The target was an iron transporter from Pseudomonadota, possibly a single domain of the full protein. Its binding site combined a surface of beta strands with neighbouring loops and a short helical stretch.

Target sequence: MKTSTRAFTAAAMLTGSLVLAGHAIAGEVVVGEPVEKHGMEIGAVYLQPVMMTPELPGMGEKDIHLEADIAALPGNNNGAGAWVPYLGITFTLTKDGSDWSRTGAFMPMVASDGPHYGANIKLDGPGKYHVVYHIDPPPYQGFYRHKDKETGVGKWWVPFDVEWDFAYVGTGKKGGY

Starting 67-residue minibinder: LRQFKPLFETMNLPELYPLVNILKPIQIGFSESKLSDKDKKEAVAIVAELIGVVYEVTREKEDEEDQ

A model of the two together, with the target as the first chain:
């Protein structure tokens, strides 16, 4: 696998483990450009809804599987390139020109290409959407850190948001998924 | 709801962190409910304020631990 894209398309000859680990699988649609914040690269993609266990109600009614792909950058408490576990992530979706909205939580899960955060989501048909991911640091999920001089790591960051605009063209069509 | 801040200040971090996991599903539940837009906005705002106070106290306690 390949060169990865970072800040510059012209300099995309570099290969990175997150892009490789979280790179688009066939059928994934990129929501927007990855965001770097608090020592993490944060990406958003969606694909067709996926079967999961434990089962959640209403899966057959969903339109997409939305993912938060989060990998450590240098200086993060998790080694560079590693998936960042124990995040609490919720989302807010809105649609341009409408009063429709949707909120929910991402679950951590694992697929054949590795772990990610995701949720199956019902959208409001084709259109332009805005999504906000609300991200809590690992202690909210019960994750401890060492703080002694010999083995300790630095403080966690405060909860924060990242957001994107994207177009959704519908399910099962060319240009969709 | 800021009047609950002193109560949260008596709690330790392992007791405080799970409160956000309790409050966020409640906030989502109100946001996704059949309430009127006005009532949803009010309910979501109340829960958001409470979450905000929990965040504030956890940050203060985290800073104290790093002294």
């Amino acid at each position: 696998m390949k060169t990865s894209t970072r800040a510059f398309t012209a300099a995309a000859m570099l290969t990175g483990s997150l892009v490789l680990a979280g790179h688009a699988i066939a059928g994934e649609v990129v929501v927007g450009e990855p965001v770097e914040k608090h020592g993490m690269e944060i990406g958003a993609v969606y694909l067709q809804p996926v079967m999961m266990t434990p089962e959640l109600p209403g899966m057959g009614e969903k339109d997409i599987h939305l993912e938060a792909d989060i990998a450590a950058l240098p200086g993060n408490n998790n080694g560079a390139g590693a998936w960042v576990p124990y995040l609490g992530i919720t989302f807010t979706l809105t649609k341009d020109g409408s009063d429709w909205s949707r909120t929910g939580a991402f679950m951590p899960m694992v697929a054949s290409d590795g772990p990610h955060y995701g949720a199956n989501i019902k959208l409001d048909g084709p259109g332009k959407y805005h999504v906000v991911y609300h991200i809590d640091p690992p202690p909210y999920q019960g994750f401890y850190r060492h703080k002694d001089k010999e083995t300790g790591v630095g403080k966690w960051w405060v909860p924060f948001d990242v957001e994107w605009d994207f177009a959704y063209v519908g399910t099962g069509k060319k240009g969709g998924y | 709801l800021r009047q609950f801040k002193p109560l949260f200040e008596t709690m330790n971090l392992p007791e405080l962190y799970p409160l956000v996991n309790i409050l966020k599903p409640i906030q989502i539940g109100f946001s996704e409910s059949k309430l009127s837009d006005k009532d949803k906005k009010e309910a979501v705002a109340i829960v958001a304020e409470l979450i905000g106070v929990v965040y504030e106290v956890t940050r203060e306690k985290e800073d104290e631990e790093d002294q």

All structures here were computer models, and the effects on binding were predicted from them rather than measured.

At the start, the binder's second helix ran from the target's Pro139, Tyr140 and Gln141, past Asp136, to the strand carrying Thr103. Its third helix also met the target's Asp136 and Tyr140, then reached loops bearing Arg145 and Lys155. Each step mutated the incumbent, the best design up to that point.

## Step 1: D37N and T58V

Together, D37N and T58V were predicted to boost binding. In the binder's third helix, Asp37 had lacked a steady partner, whereas Asn37 hydrogen-bonded to the target's Asp99, and binder Lys41 gained a bond to that residue's backbone. Removing a negative charge beside an aspartate plausibly eased the approach. Binder Val58 gave up threonine's hydrogen bond to target Tyr140 and only grazed it. Both mutations were carried forward.

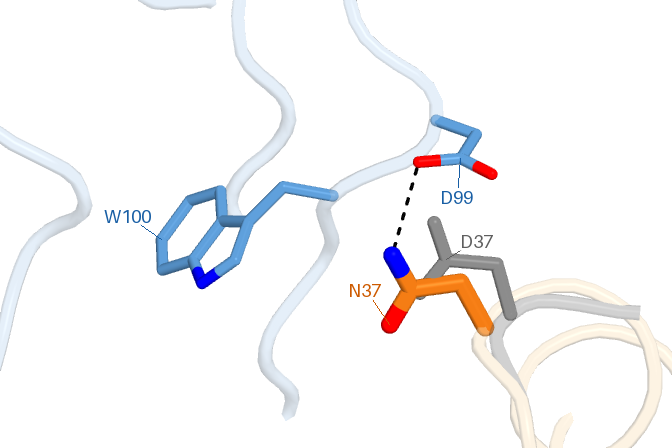
D37N near target Asp99 and Trp100, with the old binder overlaid on the new pose, the old side chain gray, the new one orange and target residues blue. Dashes in these pictures mark polar contacts in a single prediction; the description keeps to bonds found in a majority of the models.

## Step 2: K24E and E65H

K24E with E65H was predicted to diminish binding sharply. Lys24, in the binder's second helix, had rested on target Thr90 and formed a salt bridge with Asp136, while binder Glu65 had bonded through its backbone to target Lys147. The variant could not be placed reliably. Repulsion between Glu24 and the target's aspartate was a likely cause, though neither mutation was tested alone.

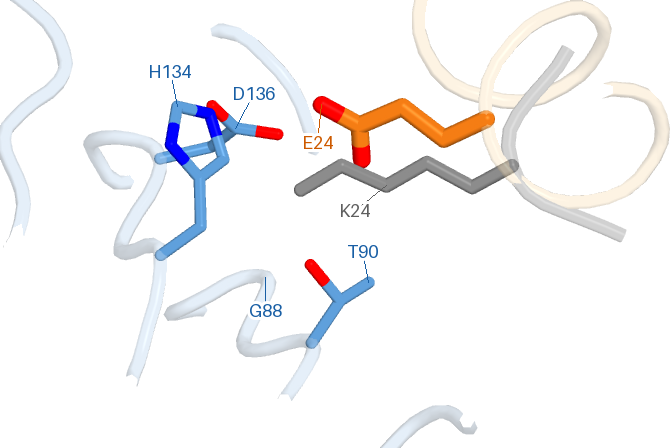
K24E beside target Thr90, His134 and Asp136.

## Step 3: Y55F and R59E

After Y55F and R59E, predicted binding was greatly diminished. In the third helix, Tyr55 had hydrogen-bonded to target Asp136 and lain against Tyr140 and Pro159, while Arg59 had touched target Val158. No dependable pose emerged. Phenylalanine lacks the hydroxyl for that bond, but the charge reversal at 59 may also have mattered.

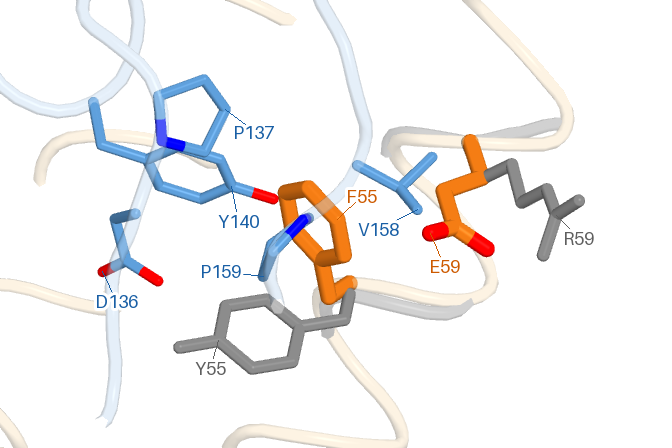
Y55F and R59E overlaid on the earlier pose, with target Asp136, Tyr140, Val158 and Pro159.

## Step 4: Q27E and K41Y

The pair Q27E and K41Y was predicted to diminish binding. Binder Gln27 had leaned on target Thr103, and Lys41 on target Asp99 and Ser101. Neither replacement held a steady contact, and lysine probably suited the acidic loop better than tyrosine. Binder Ser31 also lost Thr103 and Lys24 lost Thr90, and new contacts from Glu32 to target Arg102 and Thr103 did not compensate.

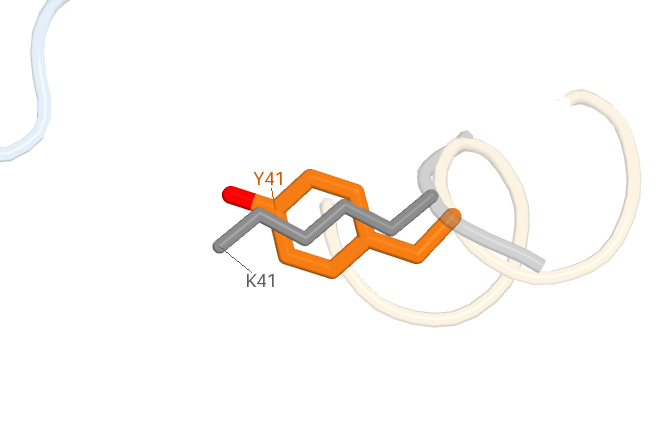
K41Y, with the old binder overlaid on the new pose and no target residue near enough to draw.

## Step 5: Q27V and I28L

Introducing Q27V and I28L diminished predicted binding severely. Binder Ile28 had lain across target Thr103, Gly104 and Ala105, with Gln27 alongside on Thr103. The variant's placement was uncertain. Leucine's different branching may have fitted the strand poorly, or valine may have destabilized the helix.

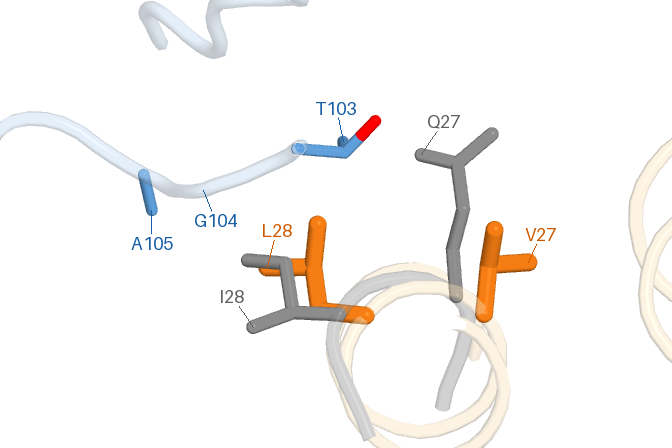
I28L and Q27V beside target Thr103, Gly104 and Ala105.

## Step 6: I28P and E32S

I28P and E32S were predicted to diminish binding by a wide margin. In the incumbent, Ile28 covered the target strand at Gly104, whereas Glu32 only brushed target Arg102. With no trustworthy pose to inspect, the likelier explanation was that proline disrupted the second helix where it met the strand.

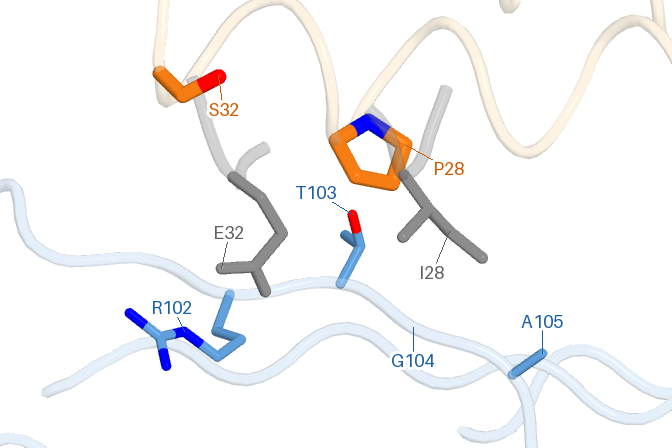
I28P and E32S along the target strand from Arg102 to Ala105.

## Step 7: N21L and S31T

With N21L and S31T, modelled binding was much diminished. Binder Asn21 had hydrogen-bonded to target Gln141 and the Tyr140 backbone, and binder Ser31 to the backbone of target Thr103. Leucine's side chain cannot make such bonds, and threonine's extra methyl might crowd the strand, but the complex was too uncertain to check either idea.

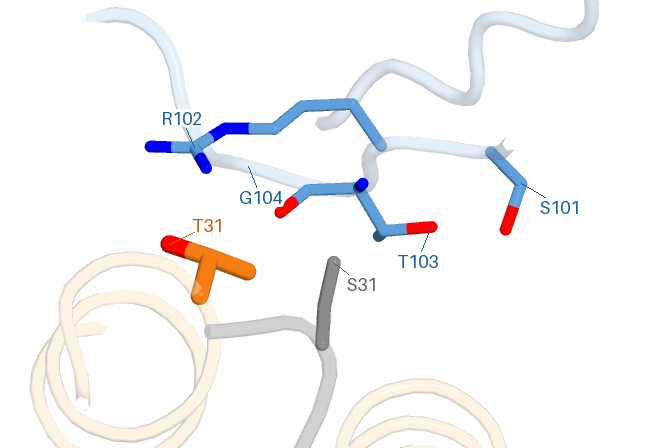
S31T beside target Ser101, Arg102, Thr103 and Gly104.

## Step 8: Y17F and K41G

Combining Y17F with K41G was predicted to diminish binding strongly. Binder Tyr17 had sat against target Pro139 and Tyr140, and Lys41 had held the target's Asp99 loop. No convincing pose remained. Phenylalanine keeps the ring, whereas glycine removes a side chain and loosens helices, so K41G seemed the likelier cause.

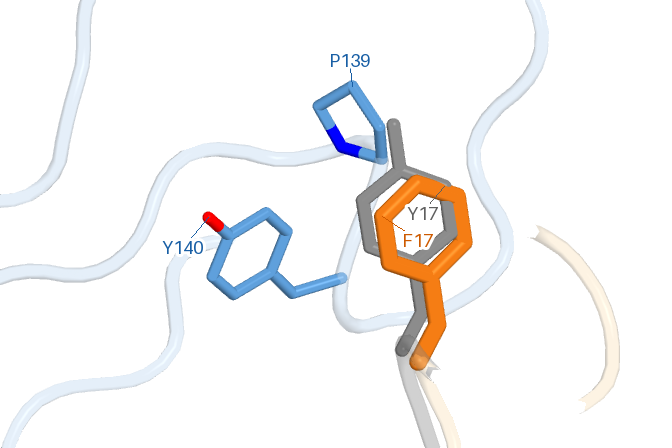
Y17F beside target Pro139 and Tyr140.

## Step 9: Y55K and D66E

Y55K and D66E left predicted binding about the same. Binder Lys55 replaced tyrosine's hydrogen bond to target Asp136 with a salt bridge and still lay against Tyr140 and Pro159. Binder Glu66, like the aspartate before it, paired with target Arg145 and touched Lys155. Each appeared to fill its predecessor's role, and the incumbent stayed.

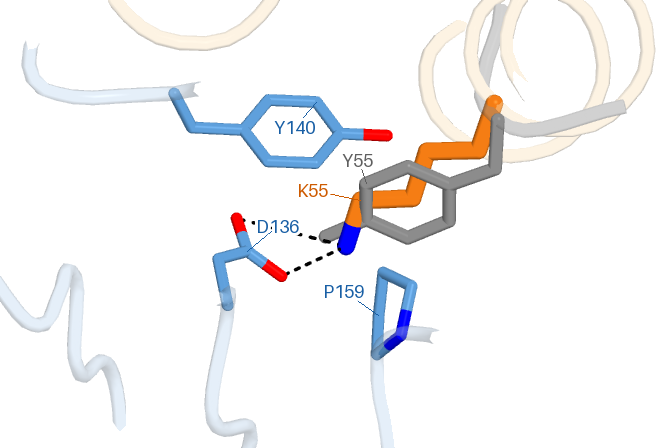
Y55K among target Asp136, Tyr140 and Pro159.

## Step 10: P18Q and K34N

P18Q and K34N brought a predicted boost in binding. Neither binder position, 18 in the second helix or 34 in a loop, touched the target steadily before or after, so the contacts did not explain the gain. Replacing proline may have steadied the helix. This variant became the incumbent.

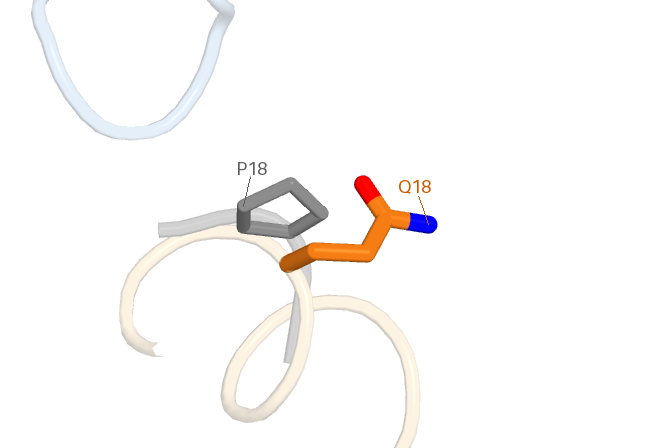
P18Q, with no target residue close enough to show.

## Step 11: K24Q and K41F

K24Q plus K41F was predicted to diminish binding heavily. Each lysine had faced a target aspartate, Lys24 at Asp136 and Lys41 at Asp99. Losing both positive charges plausibly loosened two separate anchors, although the variant gave no reliable pose to confirm it.

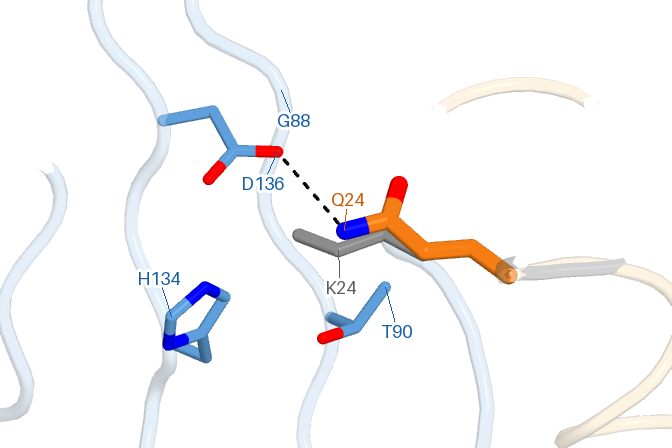
K24Q near target Thr90, His134 and Asp136.

## Step 12: Q27M and Y55K

Pairing Q27M with Y55K was predicted to boost binding. Binder Met27 kept glutamine's contact with target Thr103, and Lys55 again traded a hydrogen bond to target Asp136 for a salt bridge while touching Tyr140 and Pro159. Binder Asp63 lost its salt bridge to target Lys155. Step 9 hinted that methionine contributed, but the partner mutation and background differed there. Both mutations entered the incumbent.

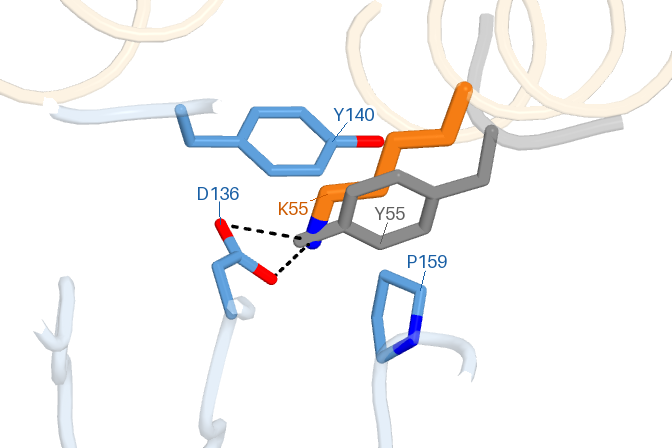
Y55K with target Asp136, Tyr140 and Pro159.

## Step 13: K24I and K55H

Under K24I and K55H, predicted binding diminished. Binder Ile24 still touched target Thr90, and His55 hydrogen-bonded to target Asp136 while resting on Tyr140 and Pro159, but both salt bridges to Asp136 were gone. That loss probably outweighed binder Val58 settling onto Tyr140 and Asp63 regaining target Lys155.

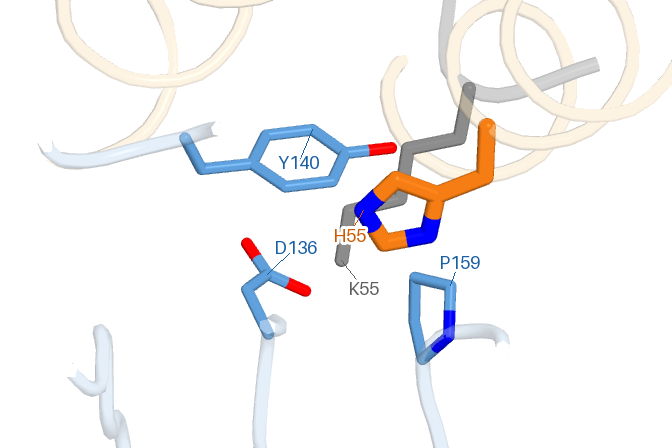
K55H beside target Asp136, Tyr140 and Pro159.

## Step 14: E32K and K55M

E32K and K55M were predicted to diminish binding steeply. Methionine could not reproduce the salt bridge from binder Lys55 to target Asp136, and Lys32 put a positive charge where glutamate had skimmed target Arg102. Either could explain why no credible pose was found.

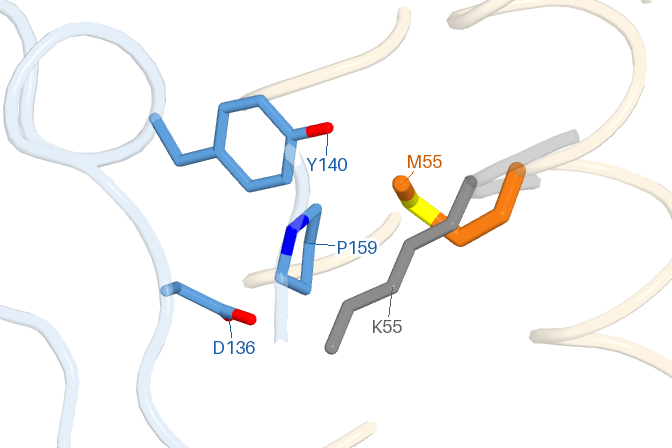
K55M near target Asp136, Tyr140 and Pro159.

## Step 15: Y17D and K24F

Y17D with K24F greatly diminished computed binding. The binder lost the ring that had met target Pro139 and Tyr140, and the charge that had paired with Asp136. Its placement became unreliable, perhaps through both losses or through phenylalanine's bulk near target Thr90.

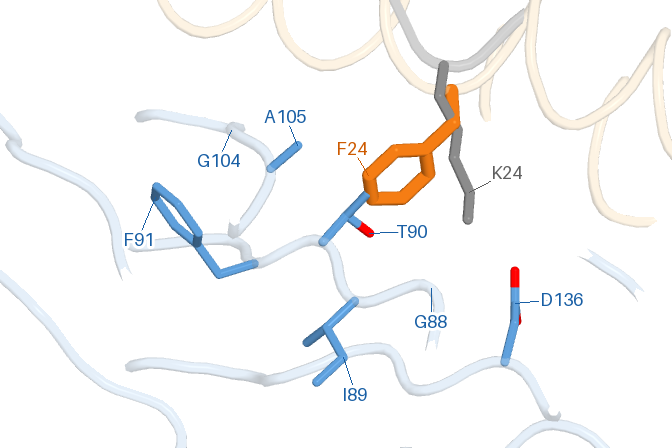
K24F overlaid on the earlier pose, near target Gly88, Thr90, Ala105 and Asp136.

## Step 16: V58M and D66S

V58M and D66S were predicted to diminish binding drastically. Binder Met58 pressed on target Tyr140, which valine had hardly reached, but binder Val20 lost its own contact there. Ser66 hydrogen-bonded to target Lys155 but lacked aspartate's salt bridge to Arg145. The missing charge, the rearranged packing or both may have been responsible, and neither mutation was kept.

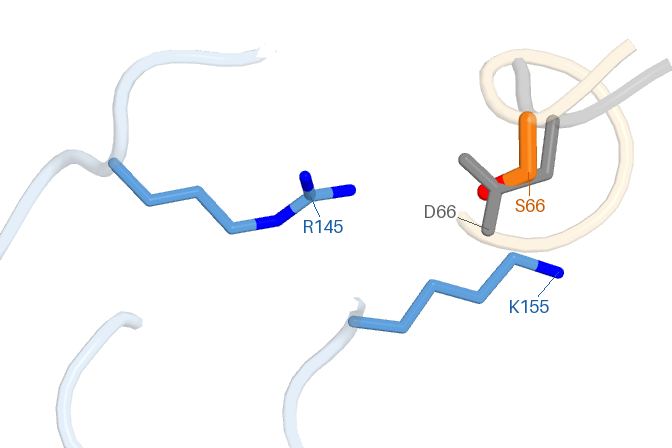
D66S beside target Arg145 and Lys155.

## The resulting design

The best design came from step 12 and carried P18Q, Q27M, K34N, D37N, Y55K and T58V. Together these were predicted to boost binding greatly over the start, with a confidently modelled interface.

Final sequence: LRQFKPLFETMNLPELYQLVNILKPIMIGFSESNLSNKDKKEAVAIVAELIGVVKEVVREKEDEEDQ

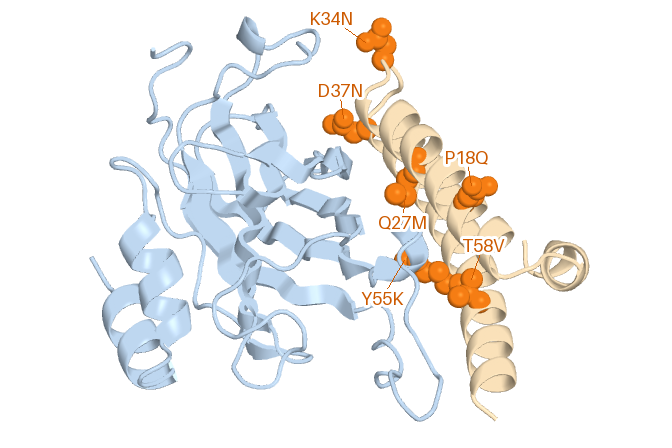
The whole final complex, with the target pale blue, the binder pale orange and side chains that differ from the start as orange spheres.

Because mutations came in pairs, preferences at single positions remained inferences. The predictions favored lysines at binder positions 24 and 55 around target Asp136, with tyrosine a workable alternative at 55. They also favored neutral Asn37 and positive Lys41 at the target's Asp99 loop, and an acidic residue at 66 facing target Arg145.

Along the binder's second helix, the favored arrangement set aromatic Tyr17, nonpolar Val20 and hydrogen-bonding Asn21 against target Tyr140. Nonpolar Met27 and Ile28 and the small, polar Ser31 covered the target's Thr103 strand. The predictions argued against variants that removed the lysine at 24 or 41, made 21 or 55 nonpolar, replaced Ile28 with leucine or proline, or gave up the negative charge at 66.